# Tuning a minibinder against a (2Fe-2S)-binding protein

The target is a (2Fe-2S)-binding protein from Chryseolinea soli.

Target sequence: MTKLTIENLFHRELEVHDLSKSLLHHLHSHGVDWMHSCGAKGRCTTCKAIVVSGLQHLNAPTAPELRYRQEGLLRENERLACQATLQDDVCIRVPESGKLPHVQYSP

Starting binder: NEFLREMRIFLENIMKLLPDDPETRIREAKRYLRLAKREFKIYLRLNGLEDDEELIKEFIEMLREVLRNNGFSEKDIEEILRDVFNQ

This is the structural model for those sequences.
């Protein structure tokens, strides 16, 4: 069973079933609030996720993500949650810039 | 403009989630407006729009309207925007 884990949300584990869907889709369908300001279409960097483990289980970076990397706006261990899909277990963190005011985070 | 429309919705939702403490509300508003400004500057750069003065004016007015709609006084709005744009 494929799992998406959010390390700094108390290691919350999401069981994901439709591997064609983005990380953002899985987060929202499990009731996890995740920042996004551009309609989930890769037009901004607000949905950024830090990949703690399982980077090799994600799809290749998309064209928008490669553009952001070239501009120094996305590190190699960072993905846009609206663009990334997983084929096996992945663990991510919410970056400081992506934290929402109503959510309690863990270290 | 689709970027401004989406950003406005995002910021309105954030403002509704801020705590009640006035000093904290101002500090958090500055934080999220700085984030919005950063994303706007990236959008302008990647689309060759950095010299579009009317679009920049529209963005600033959108920020002002969001703050006004969410109970910030005109004095606090000017403080927040001064901080965000003079950084």

All structures and binding effects here are computed by a model rather than measured.

## The polar contacts of helices 1 and 2

The starting binder is our template, and the first variant changes its glutamate 6 to glutamine, arginine 31 to valine, glutamate 39 to glutamine and leucine 46 to phenylalanine. On the target, these respectively contact Arg43, the backbone of Glu96 and Lys99, Thr45, and the helix around Tyr68. Per the model, the mutations probably impair recognition severely. Binder Phe46 reaches target Leu73 and binder Gln39 keeps its hydrogen bonds, but the salt bridge from position 6 and the backbone bonds from position 31 vanish. The polar losses seem to outweigh the extra packing.

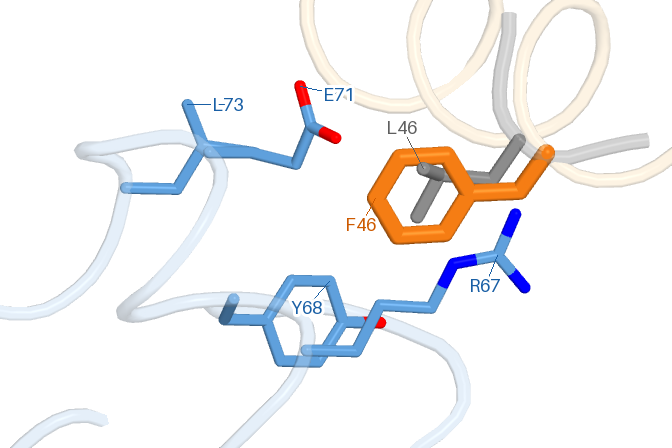
Leucine 46 to phenylalanine, with the old side chain gray, the new one orange, and target Arg67, Tyr68, Glu71 and Leu73 blue. Dashes in these pictures mark polar contacts in a single prediction; some don't hold up in repeat predictions, and the text doesn't count them.

Back on the template, we have glutamate 6 to alanine, phenylalanine 10 to valine, arginine 31 to leucine and arginine 45 to proline. Binder Phe10 rests on target Met35 and Ser37, and binder Arg45 pairs with target Glu71. The predicted result is much looser binding. The model cannot place this variant reliably; proline may distort helix 2 while the other mutations strip away contacts.

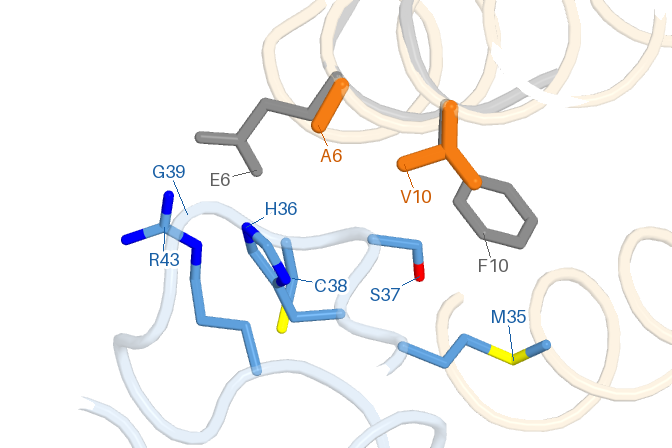
Phenylalanine 10 to valine and glutamate 6 to alanine, overlaid on the template's pose near target Met35, Ser37 and Arg43.

Next come tyrosine 32 to histidine, glutamate 39 to glutamine and leucine 46 to methionine. Binder Tyr32 lies against target Met35 and Pro101 and hydrogen-bonds to the Lys99 backbone. This variant is computed to bind far more weakly than the template. No dependable arrangement emerges, perhaps partly because histidine lacks tyrosine's reach.

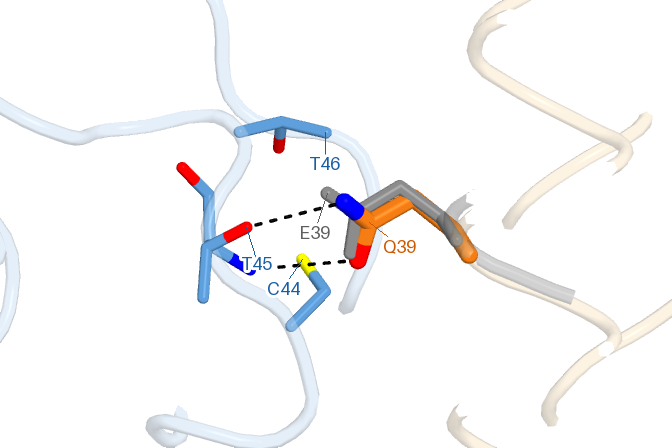
Glutamate 39 to glutamine beside target Cys44, Thr45 and Thr46.

Glutamate 6 to glutamine, tyrosine 32 to lysine and arginine 45 to asparagine replace the same ring and the partners of target Arg43 and Glu71. The prediction against the template: much weaker. The binder's position is unresolved, plausibly because it gives up both aromatic packing and charge pairing.

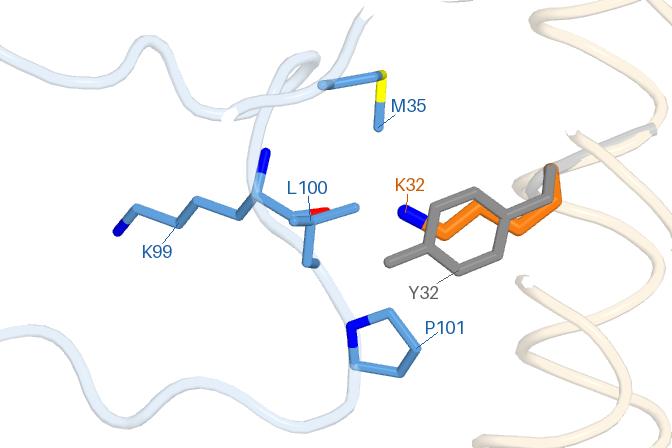
Tyrosine 32 to lysine, overlaid on the template's pose near target Met35, Lys99 and Pro101.

## Around target Asp33 and Met35

This variant combines asparagine 13 to arginine, leucine 35 to isoleucine and glutamate 61 to glutamine. Of the old binder residues, only Leu35 has a steady partner, target Met35. According to the model, recognition probably improves, and all three mutations enter the template. Binder Arg13 forms a salt bridge with target Asp33, while binder Ile35 only grazes the surface and Gln61 makes no lasting contact. The new bridge is the likeliest explanation, though it is not tested alone.

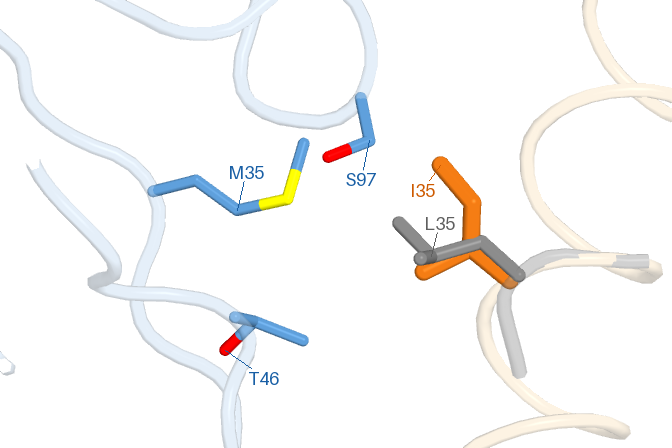
Leucine 35 to isoleucine near target Met35, Thr46 and Ser97.

The new template receives glutamate 2 to valine, arginine 13 to proline, glutamate 39 to phenylalanine and leucine 46 to asparagine. The old residues engage target Arg43, Asp33, Thr45 and Tyr68, respectively. The binder is expected to hold on far less tightly. It finds no convincing placement; a proline in helix 1 and a bulky ring at a hydrogen-bonding site are both suspects.

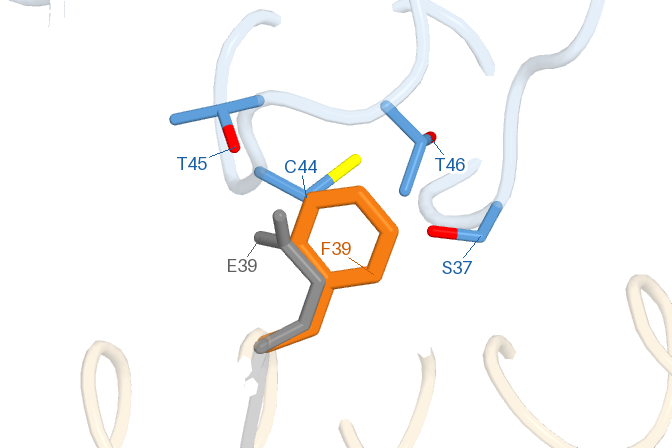
Glutamate 39 to phenylalanine, overlaid on the template's pose near target Cys44, Thr45 and Thr46.

Phenylalanine 10 to leucine, tyrosine 32 to phenylalanine and isoleucine 35 to asparagine all alter neighbors of target Met35. Modelled binding is far weaker than the template's. Binder Leu10 and Phe32 keep their packing partners, and Asn35 bonds to the backbone of target Ser97. Phenylalanine has no hydroxyl, however, and the lost bond to target Lys99 may contribute.

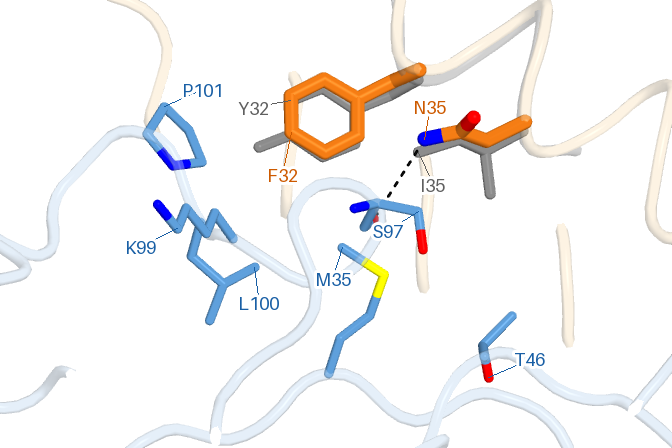
Tyrosine 32 to phenylalanine and isoleucine 35 to asparagine near target Met35, Ser97 and Lys99.

Now take phenylalanine 3 to alanine, arginine 13 to asparagine, isoleucine 14 to leucine and arginine 45 to isoleucine. Binder Phe3 has no regular partner, while the others meet target Asp33, Pro101 and Glu71. Computed binding versus the template: much weaker. Binder Leu14 shifts to target Met35, and both arginines' salt bridges disappear, which probably explains part of the drop.

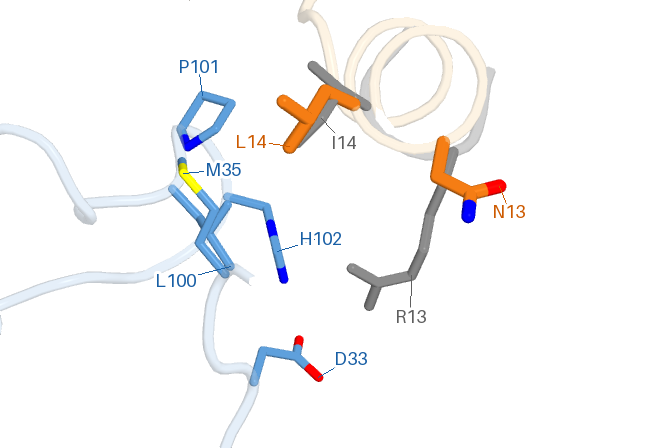
Isoleucine 14 to leucine and arginine 13 to asparagine near target Asp33, Met35 and Pro101.

## Helix 1 along the target's loops

The next mutations are glutamate 6 to aspartate, phenylalanine 10 to methionine, lysine 37 to tyrosine and asparagine 86 to serine. In this template, Glu6 touches only target Cys38, binder Phe10 covers target Met35 and Ser37, and the other two lack steady contacts. Per the model, the set probably enhances recognition, so all four join the template.

Binder Asp6 forms a salt bridge with target Arg43, and binder Met10 extends its packing to target His36 and Thr46. A flexible methionine may follow this loop better than a rigid ring, although its share cannot be separated from the aspartate's.

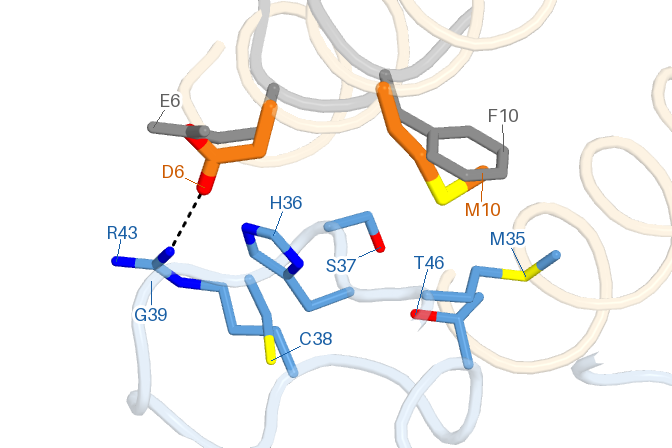
Phenylalanine 10 to methionine and glutamate 6 to aspartate near target Met35, His36, Ser37, Arg43 and Thr46.

Methionine 7 to histidine, leucine 17 to histidine and arginine 31 to lysine change the partners of target Ser37, His102 and the backbone of Glu96 and Lys99. In the model, this leaves the binder much less tightly bound. Binder His7 gains a hydrogen bond to target Ser37, but binder Lys31 loses the backbone bonds. Positive charge apparently cannot stand in for arginine's longer, forked set of donors.

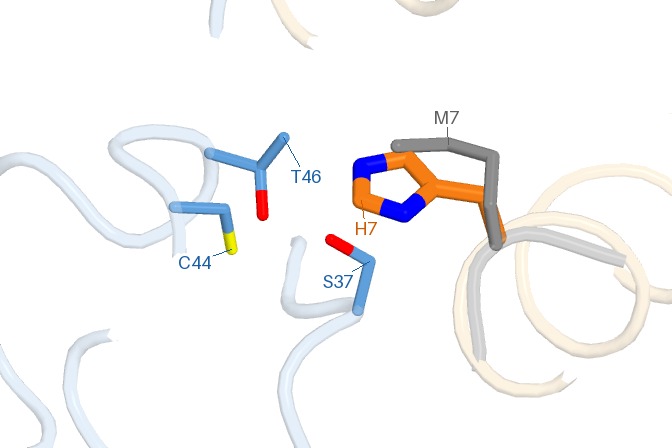
Methionine 7 to histidine beside target Ser37, Cys44 and Thr46.

Another variant carries glutamate 2 to asparagine, leucine 17 to tyrosine and glutamate 28 to arginine. The originals respectively pair with target Arg43, lean on its His102 and brush its Pro101. Predicted binding is weaker than the template's. Binder Tyr17 keeps its partner, so the cost more likely lies in the missing salt bridge, or in binder Arg31 letting go of target Lys99.

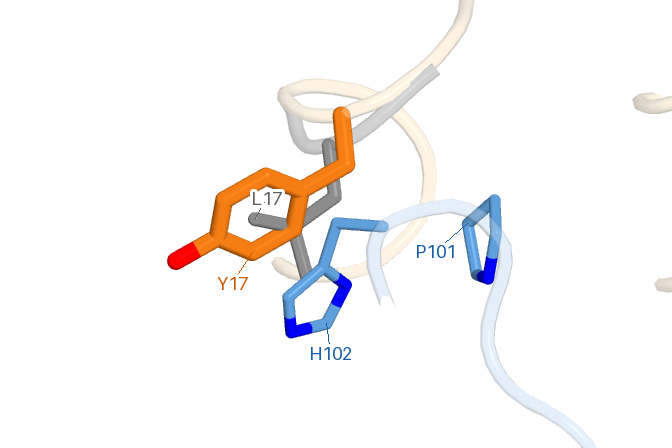
Leucine 17 to tyrosine beside target Pro101 and His102.

Aspartate 6 to asparagine, glutamate 28 to isoleucine and isoleucine 42 to glutamate affect contacts with target Arg43, Pro101 and Leu73. Expected binding relative to the template: far weaker. The model settles on no clear complex. Neutralizing an arginine's partner and putting a charge against a leucine could both hurt.

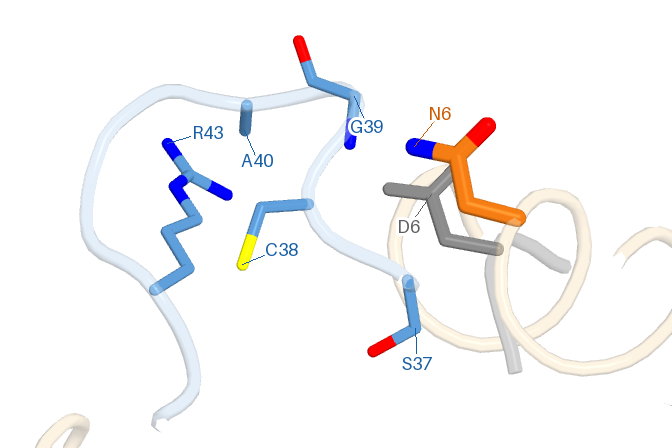
Aspartate 6 to asparagine near target Ser37, Cys38 and Arg43.

Methionine 10 to isoleucine, arginine 13 to alanine and arginine 31 to methionine replace residues that cover target Met35, pair with its Asp33 and bond to its backbone. The model indicates that recognition probably suffers greatly. There is no trustworthy structure to inspect, but neither alanine nor methionine can reproduce arginine's polar contacts.

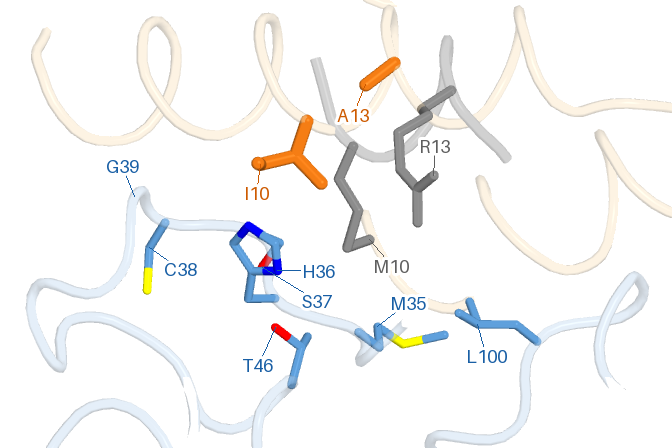
Methionine 10 to isoleucine and arginine 13 to alanine, with target Met35, His36, Ser37 and Thr46.

## Around target Thr45 and Thr46

Here we have glutamate 2 to aspartate, leucine 17 to tyrosine and glutamate 39 to asparagine. The first two meet target Arg43 and His102, while binder Glu39 bonds to both backbone and side chain of target Thr45. Binding is predicted to become much looser. Binder Asn39 keeps those bonds but leaves target Thr46, and binder Asp2 hardly reaches target Arg43. Length may matter at both positions, and perhaps charge at 39.

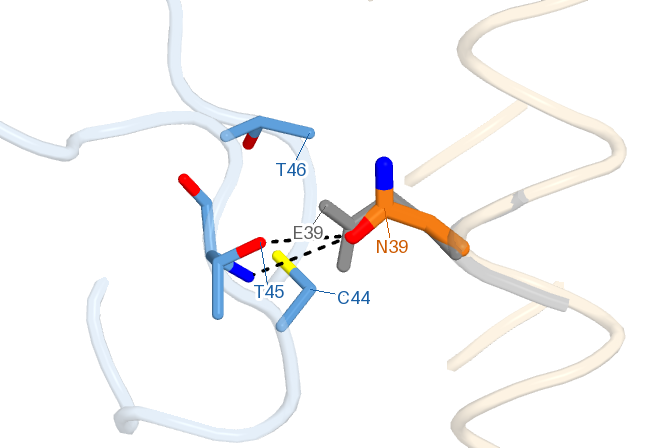
Glutamate 39 to asparagine beside target Cys44, Thr45 and Thr46.

Methionine 7 to serine and methionine 10 to leucine alter the packing around target Ser37, while arginine 38 to glutamate reverses a positive charge near target Lys48. This variant binds more weakly than the template in the model. Binder Glu38 finds no salt bridge, Ser7 loses contact, and Leu10 misses target His36 and Thr46. Lost packing probably outweighs any relief from repulsion.

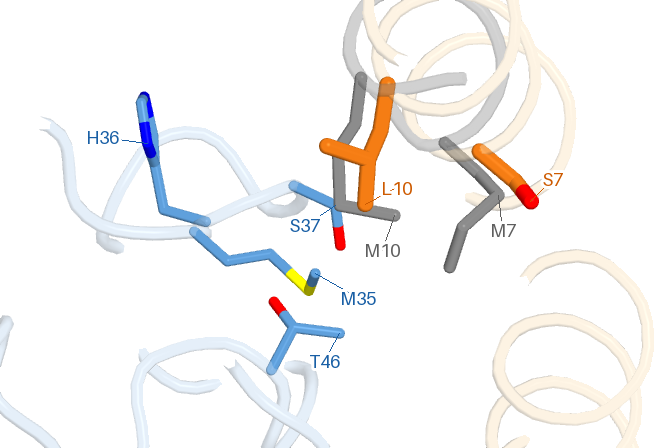
Methionine 10 to leucine and methionine 7 to serine near target Met35, His36, Ser37 and Thr46.

Next are isoleucine 14 to valine, glutamate 39 to alanine, isoleucine 42 to phenylalanine and arginine 45 to methionine, at positions contacting target Leu100, Thr45, Leu73 and Glu71, respectively. The computed comparison with the template: much weaker. Binder Phe42 adds contact with target Tyr68, but that seems poor compensation for losing the hydrogen bonds to target Thr45 and the salt bridge to its Glu71.

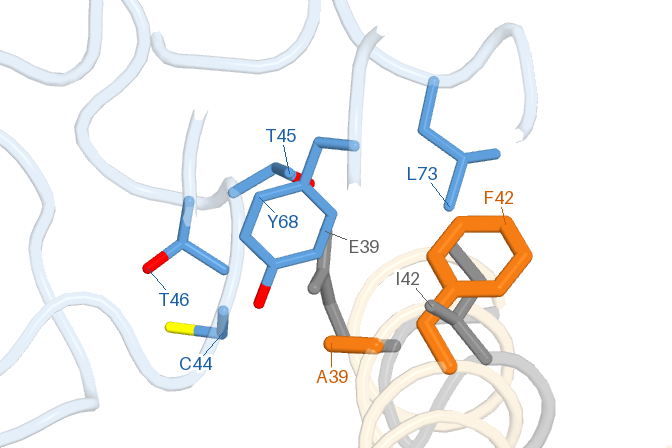
Glutamate 39 to alanine and isoleucine 42 to phenylalanine near target Thr45, Tyr68 and Leu73.

## The partners of target Ser37 and Lys99

Methionine 7 to glutamine, tyrosine 32 to phenylalanine, arginine 38 to tyrosine and glutamate 39 to tyrosine change the neighbors of target Ser37, Lys99, Lys48 and Thr45. Per the model, they probably impair recognition badly. Binder Phe32 again cannot bond to target Lys99, and binder Tyr39 bonds only to the backbone of target Thr45, suggesting that lost hydrogen bonds contribute.

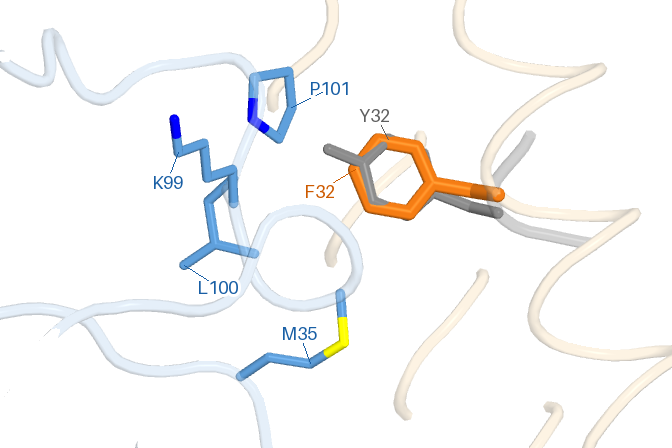
Tyrosine 32 to phenylalanine beside target Met35, Lys99 and Pro101.

Consider methionine 7 to phenylalanine, arginine 13 to asparagine, leucine 17 to histidine and lysine 75 to glutamate. The first three touch target Ser37, Asp33 and His102; binder Lys75 has no steady partner. The binder is expected to bind less tightly. Its Phe7 spreads onto target Cys44 and Thr46, but the bridge to target Asp33 is gone, a plausible cause of the decline.

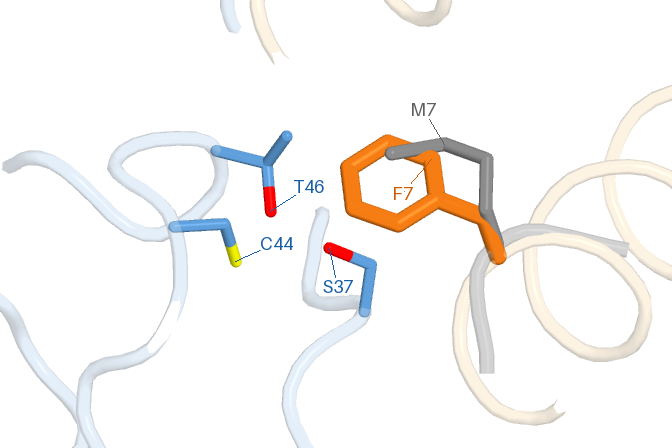
Methionine 7 to phenylalanine beside target Ser37, Cys44 and Thr46.

## The whole interface

The design with the best predicted binding combines asparagine 13 to arginine, leucine 35 to isoleucine and glutamate 61 to glutamine with glutamate 6 to aspartate, phenylalanine 10 to methionine, lysine 37 to tyrosine and asparagine 86 to serine. The model is confident about its interface.

Final binder: NEFLRDMRIMLERIMKLLPDDPETRIREAKRYLRIAYREFKIYLRLNGLEDDEELIKEFIQMLREVLRNNGFSEKDIEEILRDVFSQ

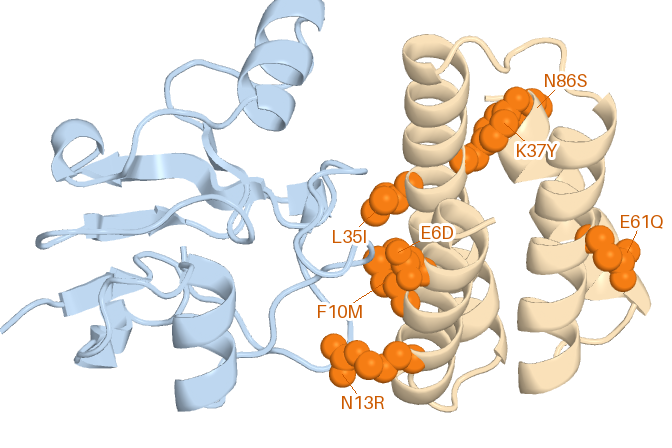
The final complex, with the target pale blue, the binder pale orange and side chains that differ from the start as orange spheres.

Because mutations always came in groups, preferences at single positions are inferences. On helix 1, the predictions favor Glu2 and Asp6 facing target Arg43, a flexible Met10 against the target's Met35 loop, and binder Arg13 opposite target Asp33. Nonpolar side chains at binder positions 14, 17 and 18 cover target Leu100 to His102.

On helix 2, they favor three hydrogen-bonding residues: Arg31 for the backbone of target Glu96 and Lys99, binder Tyr32 for that same Lys99, and binder Glu39 for target Thr45. Every variant replacing one of them is predicted to bind far more weakly, even with a close chemical relative. Farther along, binder Ile42 and Leu46 supply nonpolar packing, and Arg45 pairs with target Glu71. The predictions argue against prolines in these helices, removing the charged partners, and trading hydrogen bonds for extra bulk.